The starting design is a 67-residue minibinder that sits against arsenate reductase from Noviherbaspirillum sp. Root189, using its second and third helices. All structures and binding effects described here are computed, not measured, and may be mistaken.

Target sequence: MTITIYHNRRCSKSHEALERVTHFASLHHQEVNVVDYLDTPLNFTQLQALQRQLGVSARDLVRANEEEYMTLRLDQADEHALLQALAATPKLLQRPIVVVDEKAIIARPPELLDTFLSAS

Starting binder sequence: QKLSEEEFERLFKELLSRLPKGSQLYRNVRNIFRMLIKRYKKNNSEEAVKNFYKLYEIVKKELKEDQ

Modelled complex:
Amino acid sequence: MTITIYHNRRCSKSHEALERVTHFASLHHQEVNVVDYLDTPLNFTQLQALQRQLGVSARDLVRANEEEYMTLRLDQADEHALLQALAATPKLLQRPIVVVDEKAIIARPPELLDTFLSAS
Amino acid sequence: QKLSEEEFERLFKELLSRLPKGSQLYRNVRNIFRMLIKRYKKNNSEEAVKNFYKLYEIVKKELKEDQ
């Protein structure tokens, strides 16, 4: 089993999530795929797939507290436009995100990983 | 002292009722429960209930920190 985490190295919740994933993977002899989504951005198709794995709307993937949310008028955007904006401006992506097989979670708070990973 | 499936679902619905519908936490809790009910039905009921109580404590803590 491979556990994938999409994180931002400057985000405290991302750091805590990474610690939890790494600890779980060590105990259970699992591989961890760590993705800095600012360095390796998700394209439109990958974001659609992630949206389906999370079971959320595109709006739930977008960080509304980023300046670009307002400057790009994302409060008025439809699903397709939101995914396009995420692909073009990766800093807008909500984080951390953890994926196991076909299931995913936005790990906020990171403690949810304790139950998500055990249930996987 | 094993929980029936109906009691397990009742506890879950009670937990969800404490959360704003449409919030990210609400959706996370719902999705984790869907995973837990599948494990419950596969004769992993004690494990599933134990995981639910962990989830319950996480949500309880999160609600306190927001207030």

On the binder's second helix, Asn28 and Ile32 rest against the target's Ile105 and Leu112, and Met35 lies among Lys103, Phe116, Ala119 and Ser120. Binder Arg27 forms a salt bridge with target Asp60. From the third helix, Ile58 meets the target's Glu111 and Leu112, Lys61 pairs with Glu111, and Glu62 touches Pro109. Every mutation below is in the binder, and each variant is compared with the current lead, initially the starting design.

Asn28Val/Glu62Leu leaves predicted binding about the same. Valine keeps contact with the target's Ile105 but gives up Leu112 and the asparagine's hydrogen bond to the Ile106 backbone. Leu62 touches Pro109 as the glutamate did. New hydrogen bonds, from binder Gln24 to target Gln94 and from binder Asn31 to the backbone of target Gly55, may offset the loss. The starting design remains the lead.

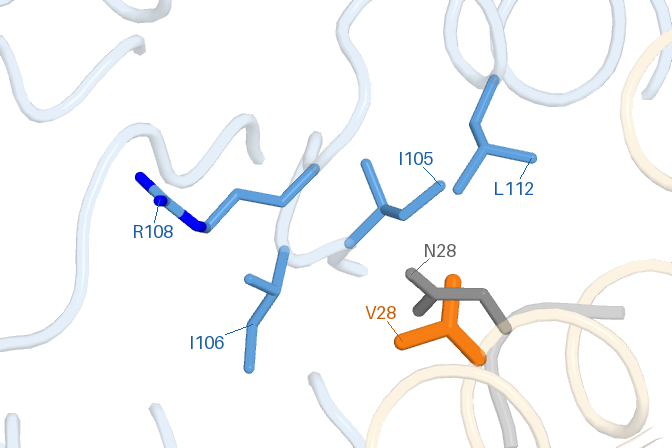
Asn28Val is shown beside Ile105, Ile106, Arg108 and Leu112, with the old side chain gray, the new one orange and target residues blue. These views use one predicted model apiece and draw its polar contacts as dashes; the discussion ignores those that don't recur across predictions.

Arg27Tyr/Ile58Met is predicted to bind far more weakly. The model cannot place this binder with confidence, so its new contacts are unknown. Tyrosine cannot reproduce the salt bridge to target Asp60, and methionine replaces a compact, branched side chain at Leu112 with a flexible one. Either could be responsible.

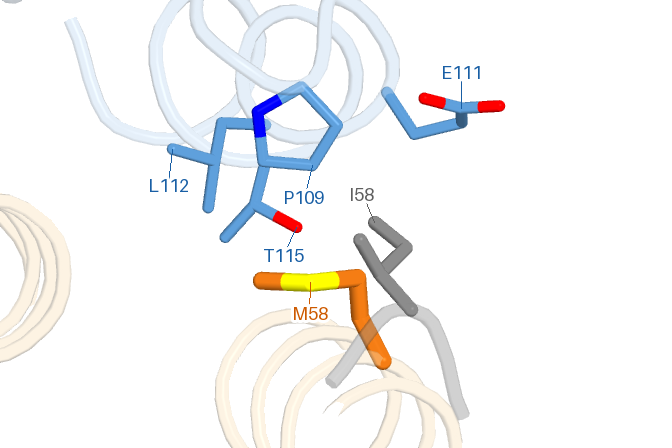
Ile58Met appears with the target's Pro109, Glu111, Leu112 and Thr115.

With Lys38Tyr/Arg39His, the modelled interaction gets weaker. Lys38 sat close to the like charge of target Lys103, whereas tyrosine makes no lasting contact. His39 stays against Ala119 and adds a hydrogen bond to its backbone. Both changes look harmless or helpful, so the contacts do not explain the decline.

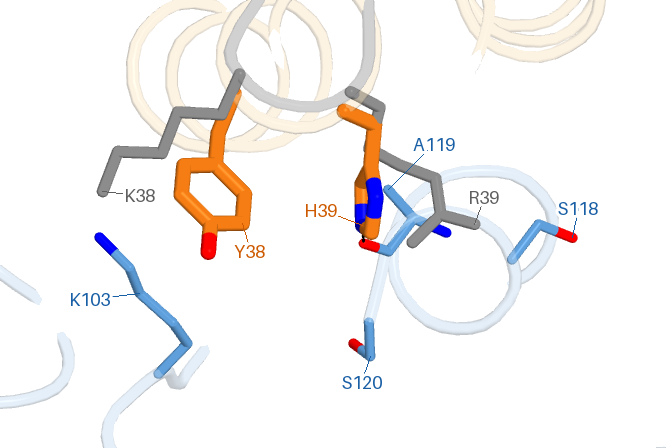
Arg39His and Lys38Tyr are drawn near the target's Lys103, Ser118, Ala119 and Ser120.

Asn31Tyr/Arg39Met has little effect on expected affinity, and the lead stands. Tyr31 exchanges a hydrogen bond to the backbone of target Leu54 for contact with Lys103 and Phe116, perhaps an even trade. Met39 lies against Ala119 as arginine did, suggesting that this contact needs no charge. Binder Lys38 also ceases to sit near Lys103.

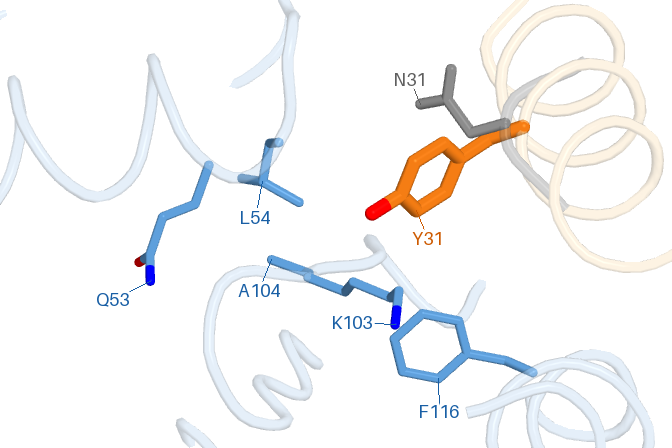
Asn31Tyr is shown among the target's Gln53, Leu54, Lys103, Ala104 and Phe116.

Ile32Tyr/Leu36Arg is computed to be strongly unfavorable, and no reliable bound arrangement emerges. Ile32 had fitted against the target's hydrophobic Ile105 and Leu112, while Leu36 only grazed Ala119. A large ring with a hydroxyl may not fit the isoleucine's space, though the new charge at 36 could also contribute.

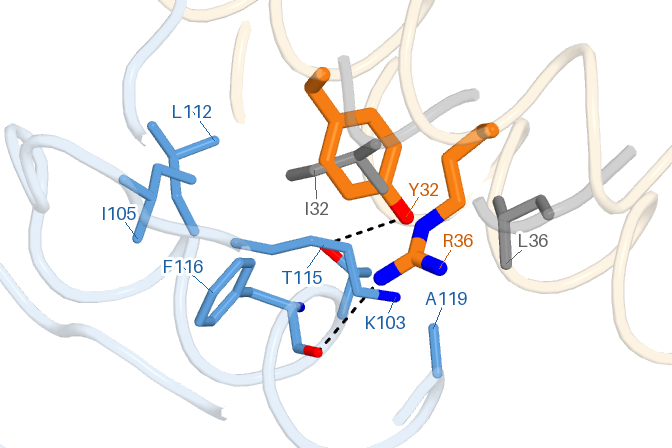
Ile32Tyr and Leu36Arg appear with the target's Lys103, Ile105, Leu112, Thr115, Phe116 and Ala119.

For Arg39Lys/Lys54Leu, predicted binding is essentially unchanged. Lys39 keeps contact with the target's Ala119 and donates a hydrogen bond to the Ser118 backbone. Leu54 of the binder reaches Asp114 as well as Thr115. Meanwhile binder Ile32 loses touch with Leu112, which may cancel these gains. Neither mutation is kept.

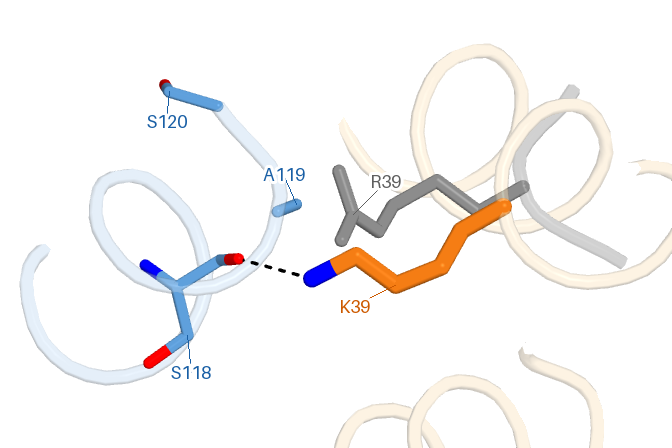
Arg39Lys is drawn beside the target's Ser118, Ala119 and Ser120.

Arg30Tyr/Met35Val is expected to reduce affinity sharply. Arg30 only brushed target Gly55, and tyrosine finds no consistent partner. The shorter Val35 still touches Lys103 and Ala119 but no longer reaches Phe116 or Ser120. Losing methionine's reach is a plausible cause, along with valine's poorer suitability for a helix. The approach of binder Lys38 to Lys103 disappears too, with no evident benefit.

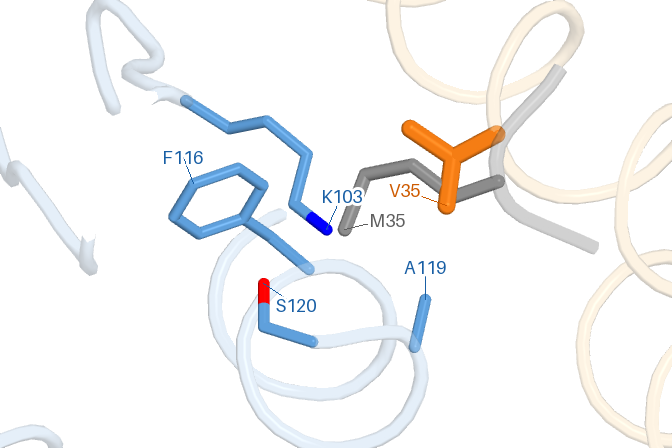
Met35Val is shown with the target's Lys103, Phe116, Ala119 and Ser120.

The modelled interaction gets much weaker with Met35Leu/Ile58Met. Leu35 retains the target's Lys103, Phe116 and Ala119 but misses Ser120. Met58 keeps Leu112 and loses Glu111, while binder Ile32 gains contact with Thr115. Both replacements are hydrophobic, so side-chain shape appears to matter at one or both sites.

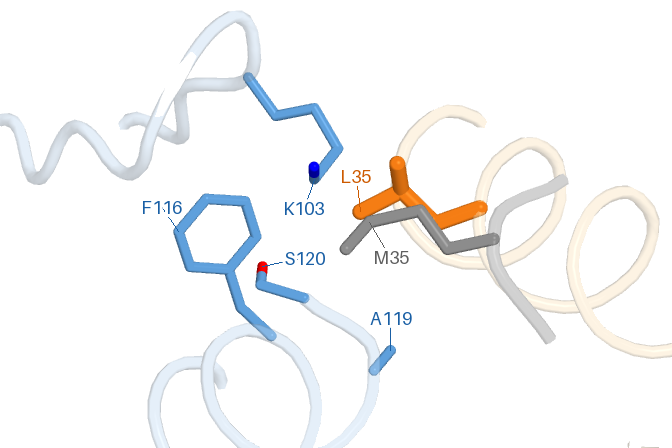
Met35Leu appears among the target's Lys103, Phe116, Ala119 and Ser120.

Arg27Asn/Glu62Gln is predicted to bind more tightly. Asn27 replaces the salt bridge to target Asp60 with a hydrogen bond and touches target Val56. Gln62 stays against Pro109, now without a charge, and binder Arg30 gains a hydrogen bond to the backbone of target Gly55. A shorter side chain at 27 may let the helix settle against this loop, but the two mutations cannot be credited separately. This variant becomes the current lead.

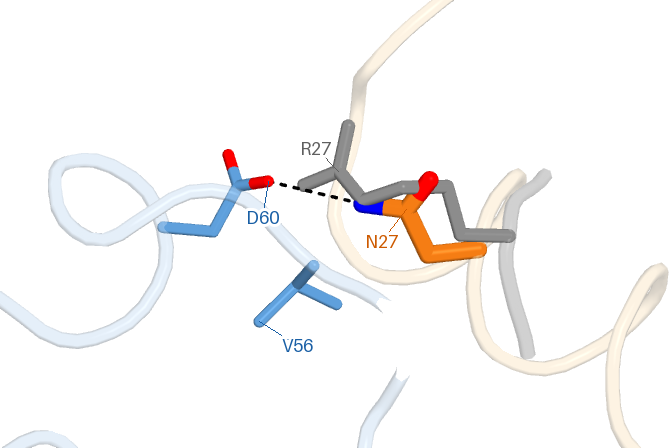
Arg27Asn is drawn next to the target's Val56 and Asp60.

Arg30Met/Asn51Tyr is computed to be highly unfavorable. In the current lead, Arg30 bonds to the backbone of target Gly55, and Asn51 both touches Thr115 and bonds to its backbone. Methionine has no side-chain donor and loses contact, while Tyr51 meets Ser118 instead. A new bond from binder Arg39 to the Ser118 backbone apparently cannot replace these polar anchors.

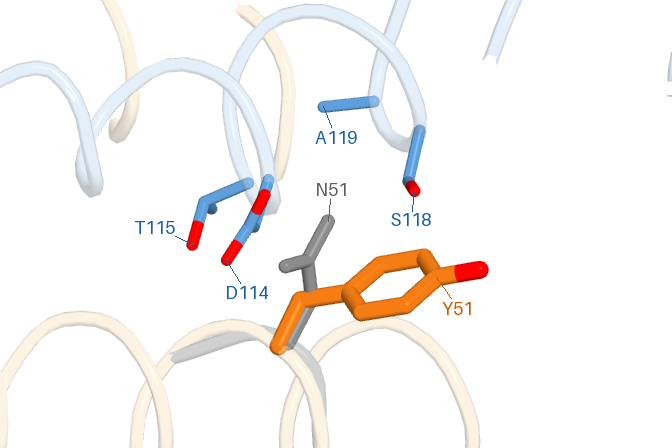
Asn51Tyr is shown with the target's Asp114, Thr115, Ser118 and Ala119.

Ile32Val/Ile58Lys is expected to reduce affinity greatly, and the binder's placement becomes uncertain. In the lead, Ile32 touches the target's Ile105, Leu112 and Phe116, and Ile58 covers Glu111 and Leu112. Shrinking one isoleucine and charging the other probably undermines their shared hydrophobic contact, even though lysine could in principle pair with Glu111.

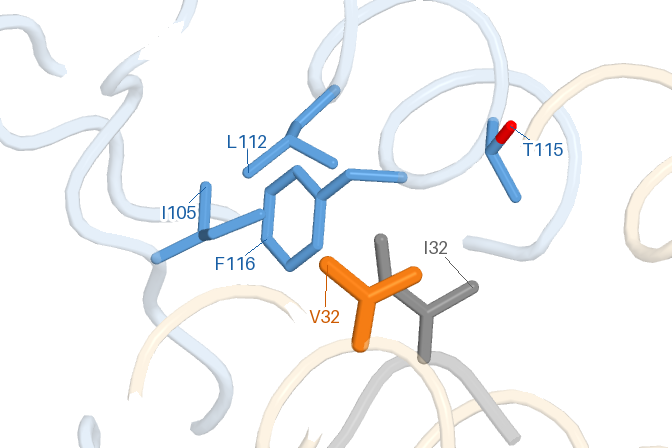
Ile32Val appears beside the target's Ile105, Leu112, Thr115 and Phe116.

Asn28Val/Gln62Tyr is predicted to bind much more weakly. Valine touches the target's Ile105, Ile106 and Leu112 but cannot make the backbone hydrogen bond, and Tyr62 only skims Pro109. Binder Gln24 gains a bond to the backbone of target Asp60, while Asn51 loses its hold on Thr115. Because Asn28Val was tolerated alongside Glu62Leu, the tyrosine or the changed background may matter more than the valine alone.

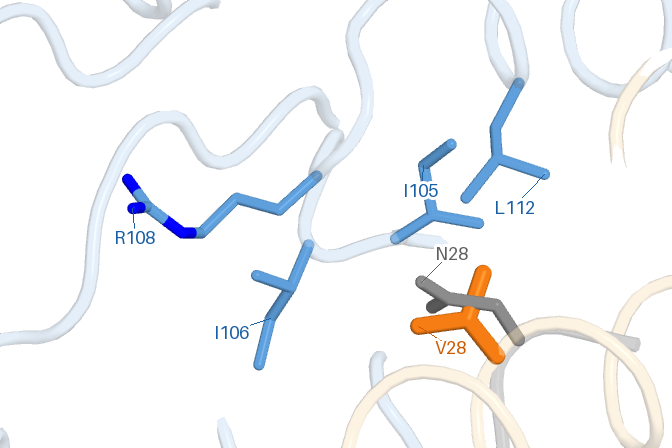
Asn28Val is drawn with the target's Ile105, Ile106, Arg108 and Leu112.

With Ile32Val/Glu47Asp, the modelled interaction again gets far weaker. Val32 leaves the target's Ile105, Leu112 and Phe116 and touches Thr115 instead. Asp47 loses the glutamate's marginal contact with Ser118. Binder Asn51 releases Thr115, although Arg39 bonds to the Ser118 backbone. Since position 47 contributed so little contact, the smaller side chain at 32 is the likelier cause.

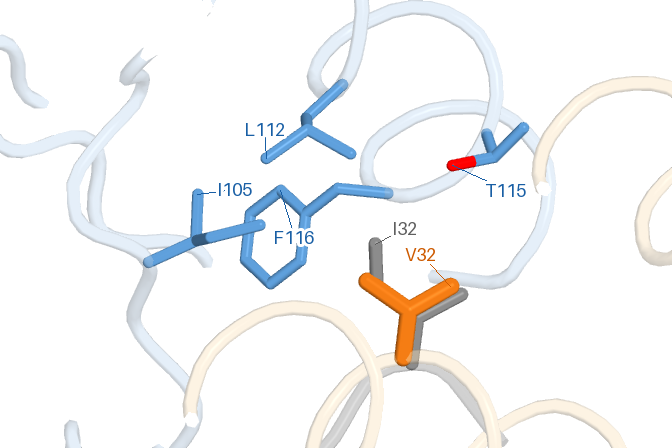
Ile32Val is shown near the target's Ile105, Leu112, Thr115 and Phe116.

Lys54Pro/Ile58Leu is computed to be very unfavorable. Leu58 keeps the target's Glu111 and Leu112 and adds Pro109, and binder Ile32 gains Thr115. Pro54, however, loses the lysine's light touch on Thr115, and nearby Asn51 lets go of that residue too. Proline lacks a backbone NH and tends to bend helices, so distortion of the third helix is a reasonable explanation.

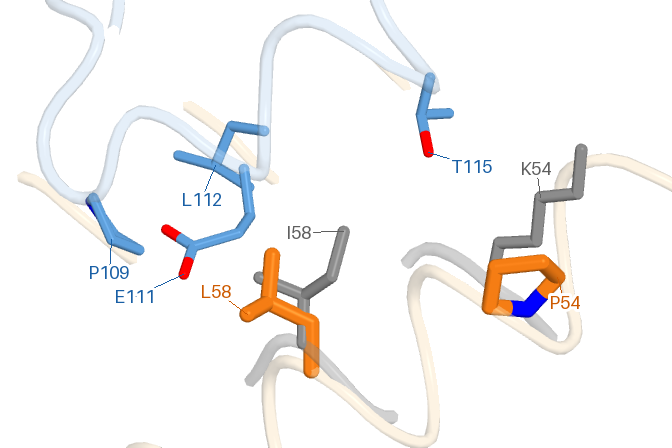
Ile58Leu and Lys54Pro appear with the target's Pro109, Glu111, Leu112 and Thr115.

A large drop in affinity is expected for Arg30Leu/Met35Gln. Leucine cannot keep the bond to target Gly55. Glutamine is nearly as long as methionine but polar, and it retains only Lys103, leaving Phe116, Ala119 and Ser120. This suggests that length alone is insufficient at 35. Binder Asn31 also switches its backbone partner from target Leu54 to Ala104, and Asn51 loses Thr115.

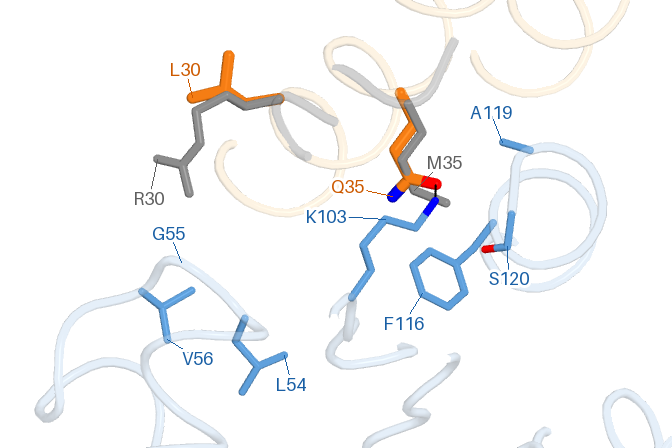
Met35Gln and Arg30Leu are drawn with the target's Leu54, Gly55, Val56, Lys103, Phe116, Ala119 and Ser120.

With Asn31Lys/Tyr56Arg, the modelled interaction gets stronger. Asn31 bonded to the backbone of target Leu54, whereas the longer lysine reaches the backbones of the target's Gln53, Leu54 and Ala104. Its ammonium group suits such a cluster of carbonyl oxygens. Binder position 56 has no regular target contact before or after, so Lys31 is the likelier source of the gain, which comes despite Arg30 losing its bond to target Gly55. This variant becomes the current lead.

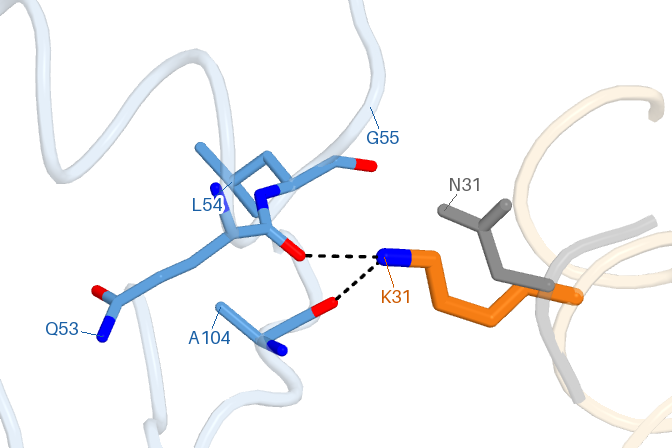
Asn31Lys is shown among the target's Gln53, Leu54, Gly55 and Ala104.

Glu47Phe/Lys54Phe is predicted to bind more weakly. Phe47 makes fuller contact with the target's Ser118 and Ala119, and binder Arg39 bonds to both backbones. But Phe54 only grazes Thr115, against which the lysine rested, while Asn51 loses its bond to Thr115 and Ile32 parts from Phe116. The added contact at the edge seems to come at the expense of the central fit.

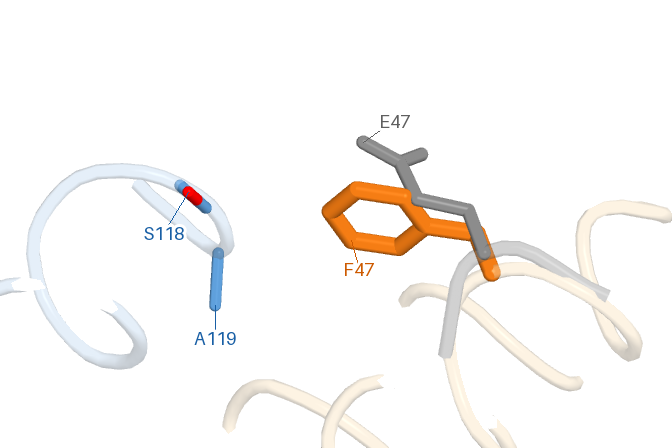
Glu47Phe appears beside the target's Ser118 and Ala119.

The best design overall carries Arg27Asn/Asn31Lys/Tyr56Arg/Glu62Gln. It is predicted to bind more tightly than the starting design, and its interface is modelled with confidence.

Final binder sequence: QKLSEEEFERLFKELLSRLPKGSQLYNNVRKIFRMLIKRYKKNNSEEAVKNFYKLREIVKKQLKEDQ

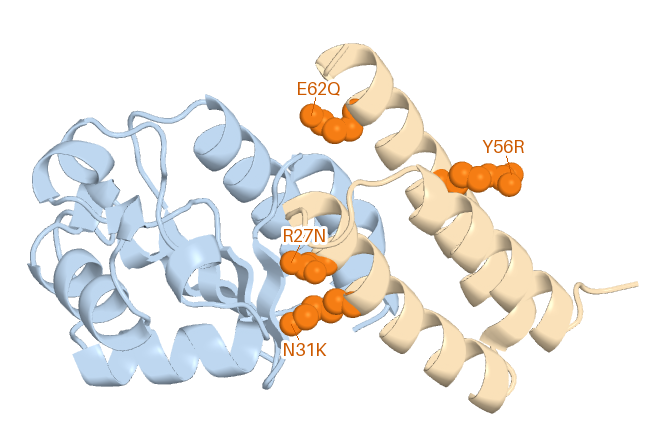
The final complex is shown with the target pale blue, the binder pale orange and the side chains that differ from the start as orange spheres.

For this target, the predictions favor a closely fitted hydrophobic center: binder Ile32 against Ile105, Leu112 and Phe116, Met35 spanning Lys103 to Ser120 across Phe116 and Ala119, and Ile58 over Glu111 and Leu112. Every variant that altered one of these three was computed to be much less favorable, although each carried a second mutation.

Around that center, the models favor donors that reach the target's backbone: Lys31 for Gln53, Leu54 and Ala104, Asn51 for Thr115, and Asn28 for Ile106, though the last was dispensable in one setting. Small polar Asn27 and neutral Gln62 are favored as a pair, and binder position 39 accepts arginine, lysine or methionine against Ala119. The predictions argue against shrinking, enlarging or adding polarity to the central side chains, placing proline in the third helix, and introducing aromatic rings at the rim where they displace existing contacts.